# A minibinder against a DUF2442 domain

An aspartate in a target loop is the landmark of this site, with acidic residues and aromatic rings around it. The target is a DUF2442 domain-containing protein from Selenomonadaceae, and the binder is a 63-residue miniprotein. All structures and binding effects here are computed estimates, untested by experiment.

Target: MRIHPIAVKPLSNYILSVTFSNGEHRHFDVKPYLDIPFFTPLKNMEEFKQVFVNDFTVEWKNGRDIAPHELYDGSVSAPTSV

Starting binder: GLPVRVEVSPSGRRFWLYDAETDRFLASFKGVDSPEEARRLFRAEGFPESALRAFLEVRRRVQ

Predicted complex (target, then binder):
């Protein structure tokens, strides 16, 4: 187990701002997951915002999570270019 | 039973469900304590019985 999230913050438009154990700051777009029936409840912004880091990935209060490999591989470096 | 692939966390307490053909992430479950609870969750989420069967086999193996 190497790279894992250490902090997460919900942003607008279903984006998660994630800080990883290697020091990277990345954005993860949850919108593609909202088309998966299991994840439809996260379309509710109040549910979406209740996200936190567990020992190895991000998890929502309703018990849903993103598989660890999906989180890092599906994220992009936080926008730093103007 | 091949529609899904199931991964288990090191502790055995968390499960990740993927489409077996596309490897697309489908669902995650925490602390499913009984086969009946699993059936209820899978039906509520609209998964087919074949996916439930695959999940229960993996869960049984790690108990």
């Amino acid at each position: 187990m190497r790279i894992h999230p250490i902090a997460v913050k919900p942003l607008s438009n279903y984006i998660l701002s994630v800080t990883f154990s290697n020091g990277e700051h990345r954005h993860f777009d949850v919108k593609p997951y909202l088309d998966i029936p299991f994840f439809t409840p996260l379309k509710n912004m109040e549910e979406f915002k209740q996200v936190f880091v567990n020992d190895f990935t991000v998890e929502w209060k309703n018990g849903r999570d993103i598989a660890p490999h999906e989180l890092y591989d599906g994220s992009v470096s936080a926008p730093t270019s103007v | 039973g091949l529609p899904v692939r199931v991964e288990v966390s090191p502790s055995g307490r968390r499960f990740w469900l993927y489409d077996a053909e596309t490897d697309r992430f489908l669902a995650s479950f925490k602390g499913v304590d009984s086969p009946e609870e699993a059936r209820r969750l899978f039906r509520a989420e609209g998964f087919p019985e074949s996916a439930l069967r695959a999940f229960l086999e993996v869960r049984r193996r790690v108990q």

That aspartate is Asp65. Binder Arg14 forms a salt bridge with it, while Trp16 and Ser28 hydrogen-bond to it. Each mutant is compared with the parent sequence, meaning the best design so far, and its swaps carry forward only if it improves on that parent.

## p.Arg24Asp

Binder Arg24, in a loop, hydrogen-bonds to the backbone of target Pro32. Set against the parent sequence, the mutant's predicted binding is worse. No reliable docked structure emerges. Aspartate cannot donate that hydrogen bond, and its charge probably suits this acidic site poorly.

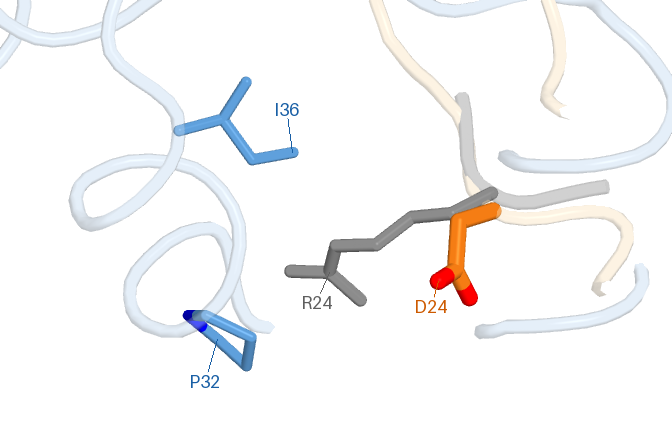
The p.Arg24Asp swap near target Pro32 and Ile36, with the old side chain gray, the new one orange and target residues blue. Only one of the repeated predictions is pictured each time, with dashes for its possible hydrogen bonds; only those that persist from model to model count as bonds in the text.

## p.Trp16Ile + p.Phe25Arg

Binder Trp16, on strand 2, hydrogen-bonds to target Asp65 and rests on Ala67 and Pro68. Loop residue Phe25 covers a target patch including Tyr33, Phe39 and Ile66. Mutant versus parent, the prediction reads: worse. The binder's placement becomes uncertain, plausibly because broad aromatic surfaces are lost, though neither swap is isolated.

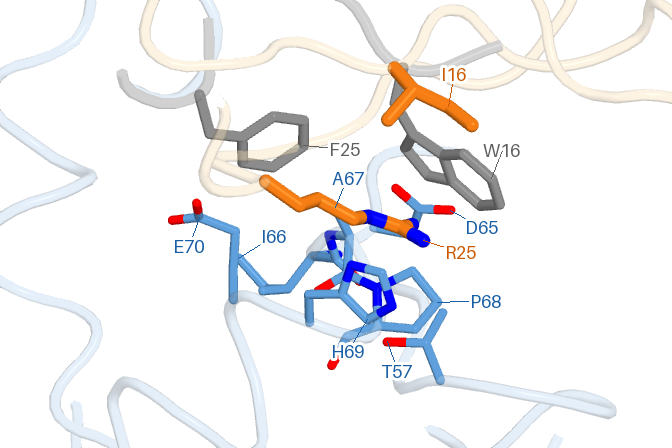
The p.Trp16Ile + p.Phe25Arg mutant laid onto the parent's pose, near target Asp65, Ile66, Ala67 and Pro68.

## p.Leu26Tyr + p.Phe29Val

On binder strand 3, Leu26 grazes target Ile36, Phe38 and Phe39, and Phe29 just reaches Phe38. Carrying both swaps, the modelled complex appears about as stable as the parent's, so the parent stays. Tyr26 grazes the same residues and Val29 makes no lasting contact, suggesting that both positions are peripheral.

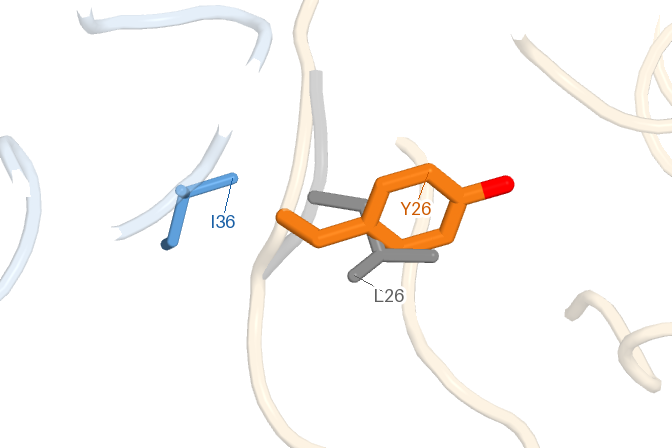
The p.Leu26Tyr swap beside target Ile36.

## p.Arg14His + p.Ser28His

Binder Arg14, on strand 2, forms salt bridges with target Glu59 and Asp65. Ser28, on strand 3, hydrogen-bonds to Asp65's side chain and backbone. The bottom line is poorer predicted binding. No dependable pose is found. Histidine probably lacks the reach and charge for position 14 and may crowd position 28.

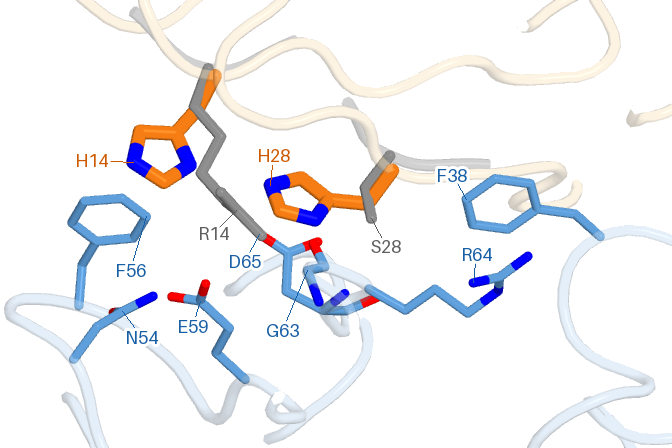
The p.Arg14His + p.Ser28His mutant laid onto the parent's pose, near target Glu59, Gly63 and Asp65.

## p.Lys30Tyr + p.Glu45Leu

Binder Lys30, on strand 3, pairs with target Glu59. Glu45, on helix 1, pairs with target Arg64 and leans on Phe38. With these swaps, the complex is predicted to form less readily. Its geometry is unresolved, but neither replacement can make a salt bridge, a likely cost.

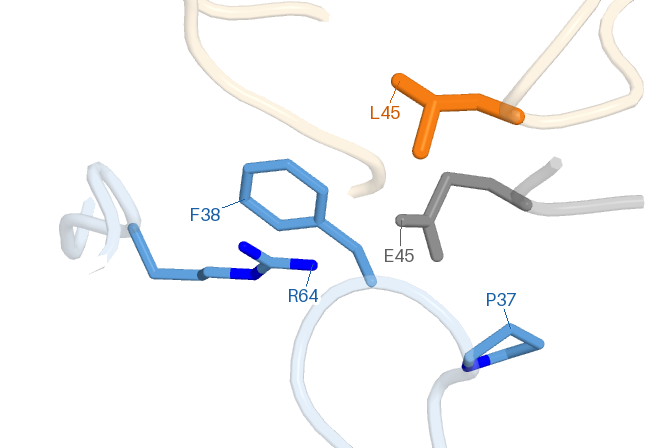
The p.Glu45Leu swap near target Pro37, Phe38 and Arg64.

## p.Ser11Asp

Binder Ser11 sits in a loop without a persistent target contact. So, mutant versus parent: the mutant is predicted to bind tighter, and becomes the parent sequence. Asp11 lies against target Phe56, despite the like charge of nearby Asp55. Binder Ser9 also meets Phe56, Arg14 reaches target Asn54, and Glu7 hydrogen-bonds to target His69. The broader interface apparently outweighs any repulsion.

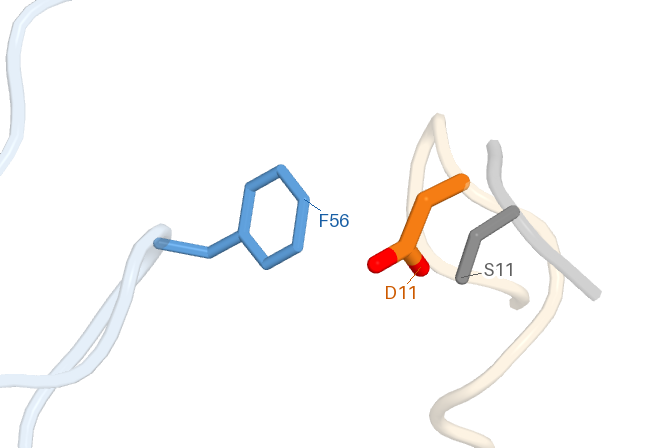
The p.Ser11Asp swap beside target Phe56.

## p.Arg14Asn + p.Ser28Pro

Binder Arg14 now touches target Asn54 and Phe56 alongside its salt bridges, while Ser28 holds target Asp65. Assessed against the parent, the mutant's computed binding is far worse. The binder cannot be placed with confidence. Asparagine has no charge, and proline has neither hydroxyl nor backbone NH, so the network around Asp65 probably unravels.

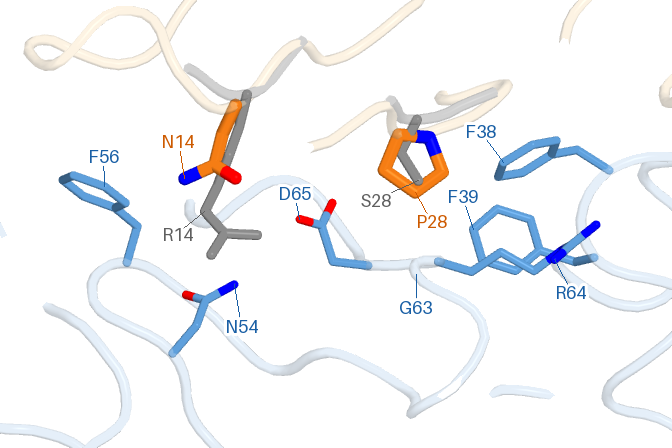
The p.Arg14Asn + p.Ser28Pro swaps near target Asn54, Phe56 and Asp65.

## p.Ala27Gln + p.Phe29Leu

Both of these binder strand 3 residues rest against target Phe38 in the parent. The computed verdict for this pair: worse. Gln27 still touches Phe38, Leu29 has no stable contact, and binder Arg14 leaves target Phe56. Extra bulk at 27 or lost packing at 29 could be responsible.

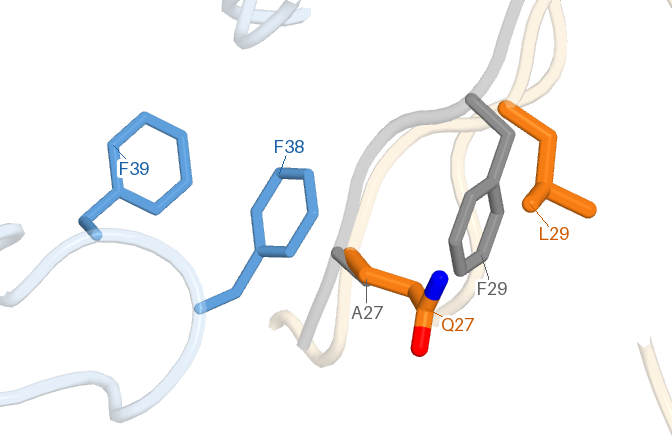
The p.Ala27Gln + p.Phe29Leu swaps near target Phe38 and Phe39.

## p.Asp11Asn + p.Phe25Leu

Binder Asp11 touches target Phe56, and Phe25 spans target Tyr33, Ile36, Phe39, Ile66 and Glu70. Carrying these swaps, the modelled complex appears less stable than the parent's. Asn11 keeps Phe56, but Leu25 reaches only Tyr33 and Phe39. Binder Arg14 loses Phe56, and Tyr18 loses a hydrogen bond to target His69. Reduced packing may outweigh any relief of repulsion near target Asp55.

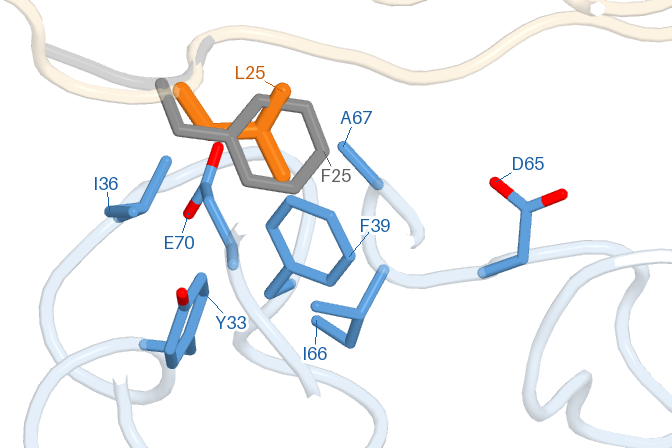
The p.Phe25Leu swap among target Tyr33, Ile36, Phe39 and Ile66.

## p.Phe25Gln

Binder Phe25, on that same largely hydrophobic patch, now changes alone. The bottom line is improved predicted binding, and the swap carries forward. Gln25 lies against target Phe39, Ile66 and Ala67 and hydrogen-bonds to the backbone of Asp65 and Ala67. Binder Arg24 gains target Pro32 and Ile36, although Arg14's salt bridge to Asp65 and Glu7's bond to His69 lapse. A greasy patch can still expose polar backbone groups, and glutamine probably succeeds by satisfying them.

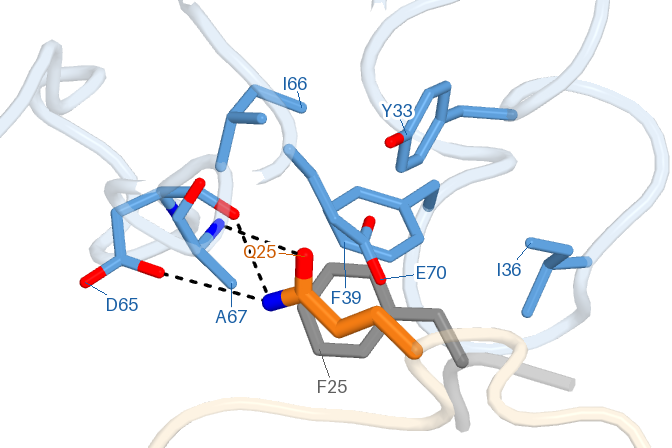
The p.Phe25Gln swap among target Phe39, Asp65, Ile66 and Ala67.

## p.Glu7Tyr + p.Arg24Phe

Binder Glu7, on strand 1, skims target His69, while Arg24 bonds to target Pro32's backbone and touches Ile36. With these swaps, the complex is expected to form far less readily. No trustworthy pose results. As with p.Arg24Asp, losing arginine's charge may matter, but Tyr7 could also contribute.

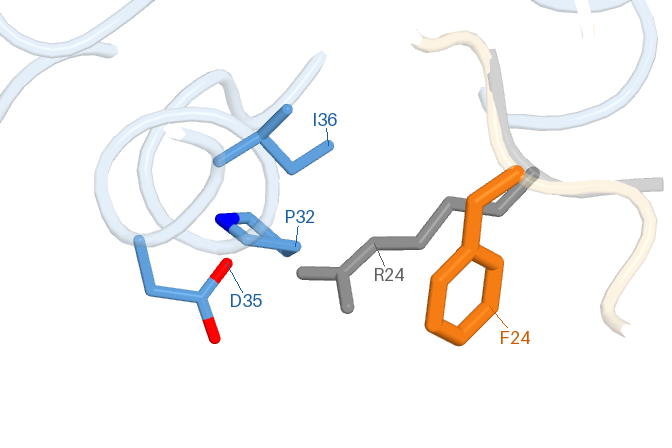
The p.Arg24Phe swap laid onto the parent's pose, near target Pro32, Asp35 and Ile36.

## p.Tyr18Ile + p.Ala27Leu

Binder Tyr18, on strand 2, lies on target Ala67 and His69, and Ala27 meets target Phe38. So, against the parent, this mutant is predicted to bind far more weakly. Ile18 only brushes the target. Leu27 keeps Phe38, but binder Glu45 loses it, and Ser28 loses its bond to target Asp65's backbone. Leucine may wedge the surfaces apart while isoleucine falls short.

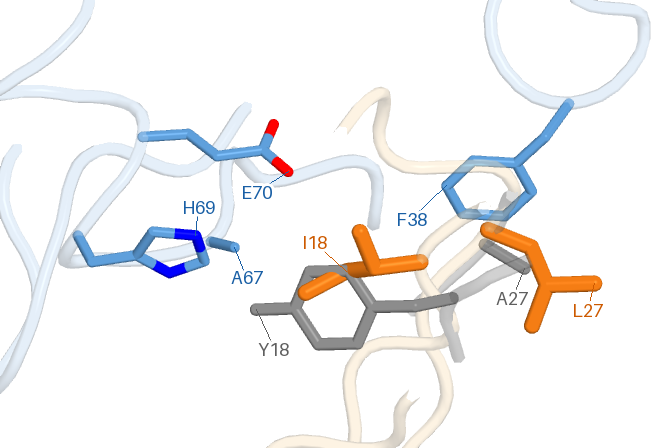
The p.Tyr18Ile + p.Ala27Leu swaps near target Phe38, Ala67, His69 and Glu70.

## p.Asp11Ile + p.Leu26Phe

Binder Asp11 sits against target Phe56, and Leu26 skirts target Ile36, Phe38 and Phe39. Weighed against the parent, the mutant's predicted binding is worse. Phe26 remains marginal, while Ile11 and binder Arg14 both lose Phe56, although Arg14 regains its bridge to target Asp65. Since an earlier mutant tolerates a ring at 26, position 11 is the likelier cause.

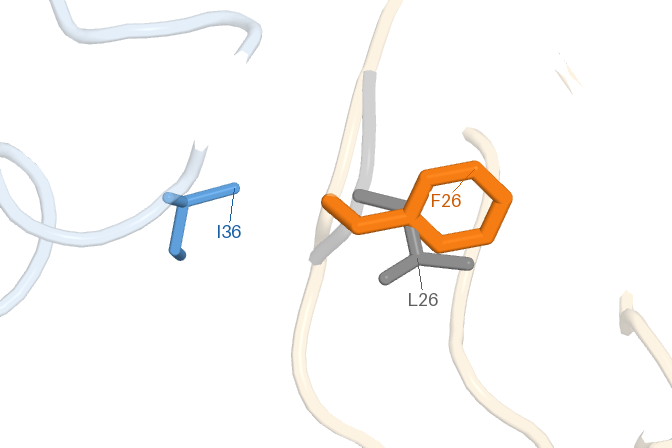
The p.Leu26Phe swap beside target Ile36.

## p.Val4Ile + p.Tyr18Phe

Binder Val4, on strand 1, has no regular target contact, while Tyr18 touches target Ala67 and His69. Mutant versus parent, the prediction reads: better, and both swaps are kept. Ile4 stays off the interface, and Phe18 adds target Glu70. Binder Glu7 and Arg14 recover their bonds to His69 and Asp65, while Arg24 loses its bond to Pro32. The ring may seat better without its hydroxyl, though Ile4 could help through the fold.

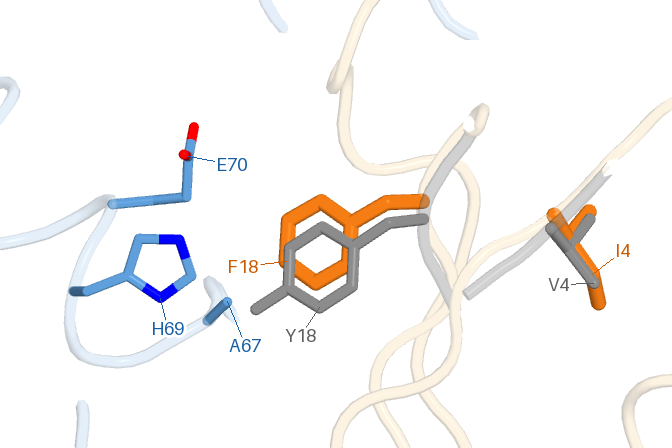
The p.Val4Ile + p.Tyr18Phe swaps, with target Ala67, His69 and Glu70.

## p.Ala27Phe + p.Ser28Thr

Binder Ala27 faces target Phe38, and Ser28 hydrogen-bonds to target Asp65. Carrying these swaps, the modelled complex appears far less stable than the parent's. Both new residues touch Phe38, which binder Glu45 loses. Thr28 bonds to Asp65's side chain but not its backbone. Added bulk probably prevents the strand's close approach.

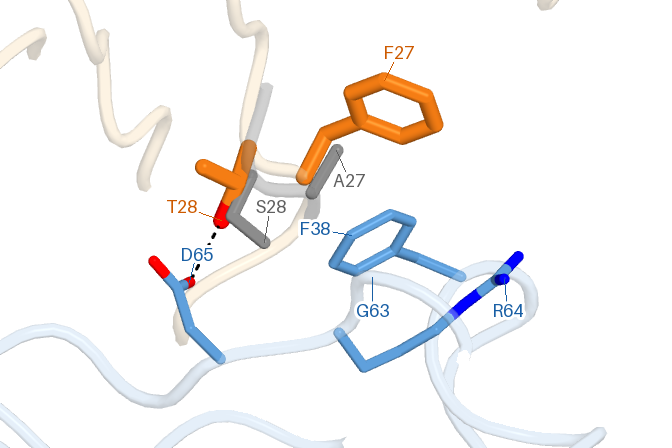
The p.Ala27Phe + p.Ser28Thr swaps near target Phe38, Gly63, Arg64 and Asp65.

## p.Ala27Ile

Binder Ala27, resting on target Phe38, is the only residue changed. The bottom line is much poorer predicted binding. Ile27 still touches Phe38, but binder Glu7 and Phe18 lose their interactions with target His69. This isolates position 27 and suggests that a larger side chain there shifts the binder.

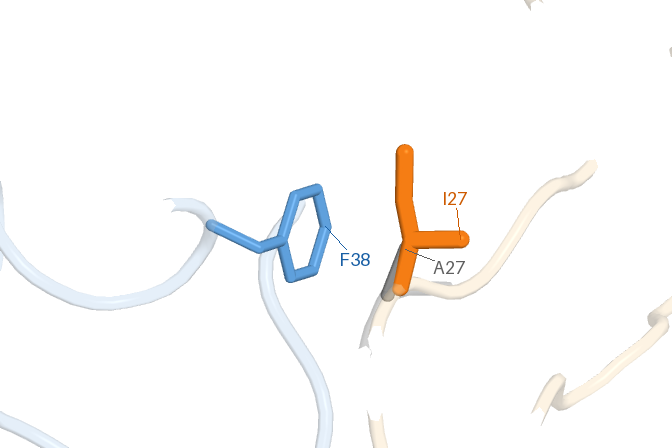
The p.Ala27Ile swap beside target Phe38.

## p.Asp23His + p.Arg59Leu

Binder Asp23, in a loop, grazes target Glu70, and binder Arg59, on helix 2, makes no sustained target contact. With these swaps, the complex is predicted to form more readily, and both enter the parent sequence. Neither gains a contact, and binder Arg24 loses target Ile36, so contacts do not explain the gain. Removing a negative charge near Glu70 might help.

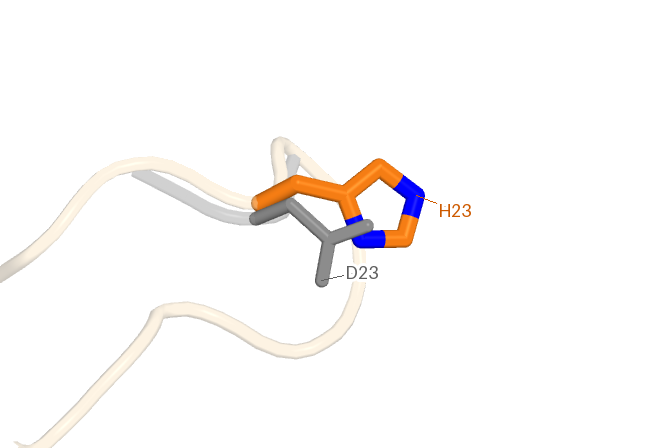
The p.Asp23His swap, with no target residue close enough to draw.

## p.Gln25Leu + p.Ser28Phe

Binder Gln25 hydrogen-bonds to the backbone of target Asp65 and Ala67, and Ser28 also bonds to Asp65. So, compared with the parent, the mutant is expected to bind far more weakly. No convincing arrangement emerges. Neither new side chain can hydrogen-bond, which probably leaves polar target groups unsatisfied.

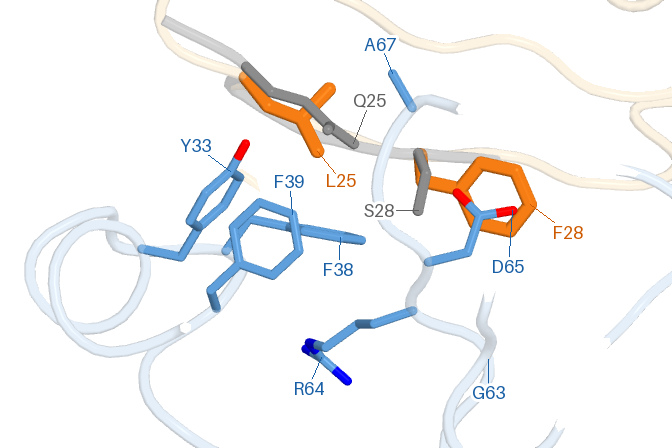
The p.Gln25Leu + p.Ser28Phe mutant laid onto the parent's pose, near target Tyr33, Phe39, Asp65 and Ala67.

## The resulting design and what the target wants

The best design carries p.Val4Ile + p.Ser11Asp + p.Tyr18Phe + p.Asp23His + p.Phe25Gln + p.Arg59Leu. Its predicted binding is far better than the starting binder's, and its interface is modelled with confidence.

Final binder: GLPIRVEVSPDGRRFWLFDAETHRQLASFKGVDSPEEARRLFRAEGFPESALRAFLEVLRRVQ

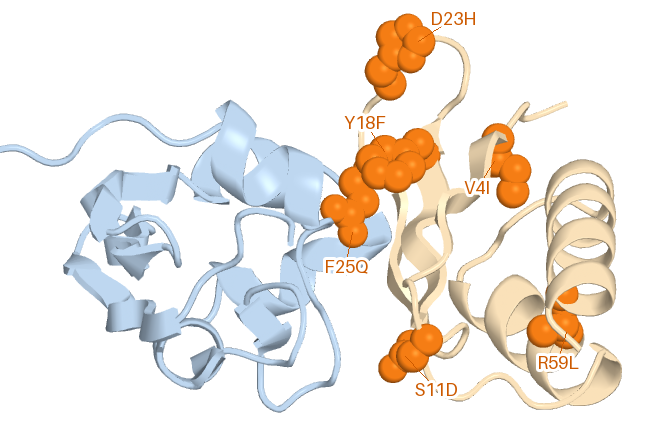
The final complex, with the target pale blue, the binder pale orange and side chains that differ from the start as orange spheres.

The predictions favor a polar network around target Asp65: a long cation at binder position 14, tryptophan at 16, a small hydroxyl at 28, and glutamine at 25 to engage the target's backbone. Binder Lys30 joins Arg14 at target Glu59. Around this core, they favor binder Asp11 against target Phe56, an aromatic ring at 18 over target Ala67 and Glu70, and a small alanine at 27 against target Phe38, which binder Glu45 also touches.

The modelled results argue against enlarging position 27 or 28, putting leucine at 25, or removing the charges at 14, 24, 30 and 45. Single swaps support the advice for positions 11, 24 and 27 and the choice of glutamine at 25, while the rest comes from paired swaps and is less certain. Above all, avoid trading hydrogen bonds and a close fit for hydrophobic bulk.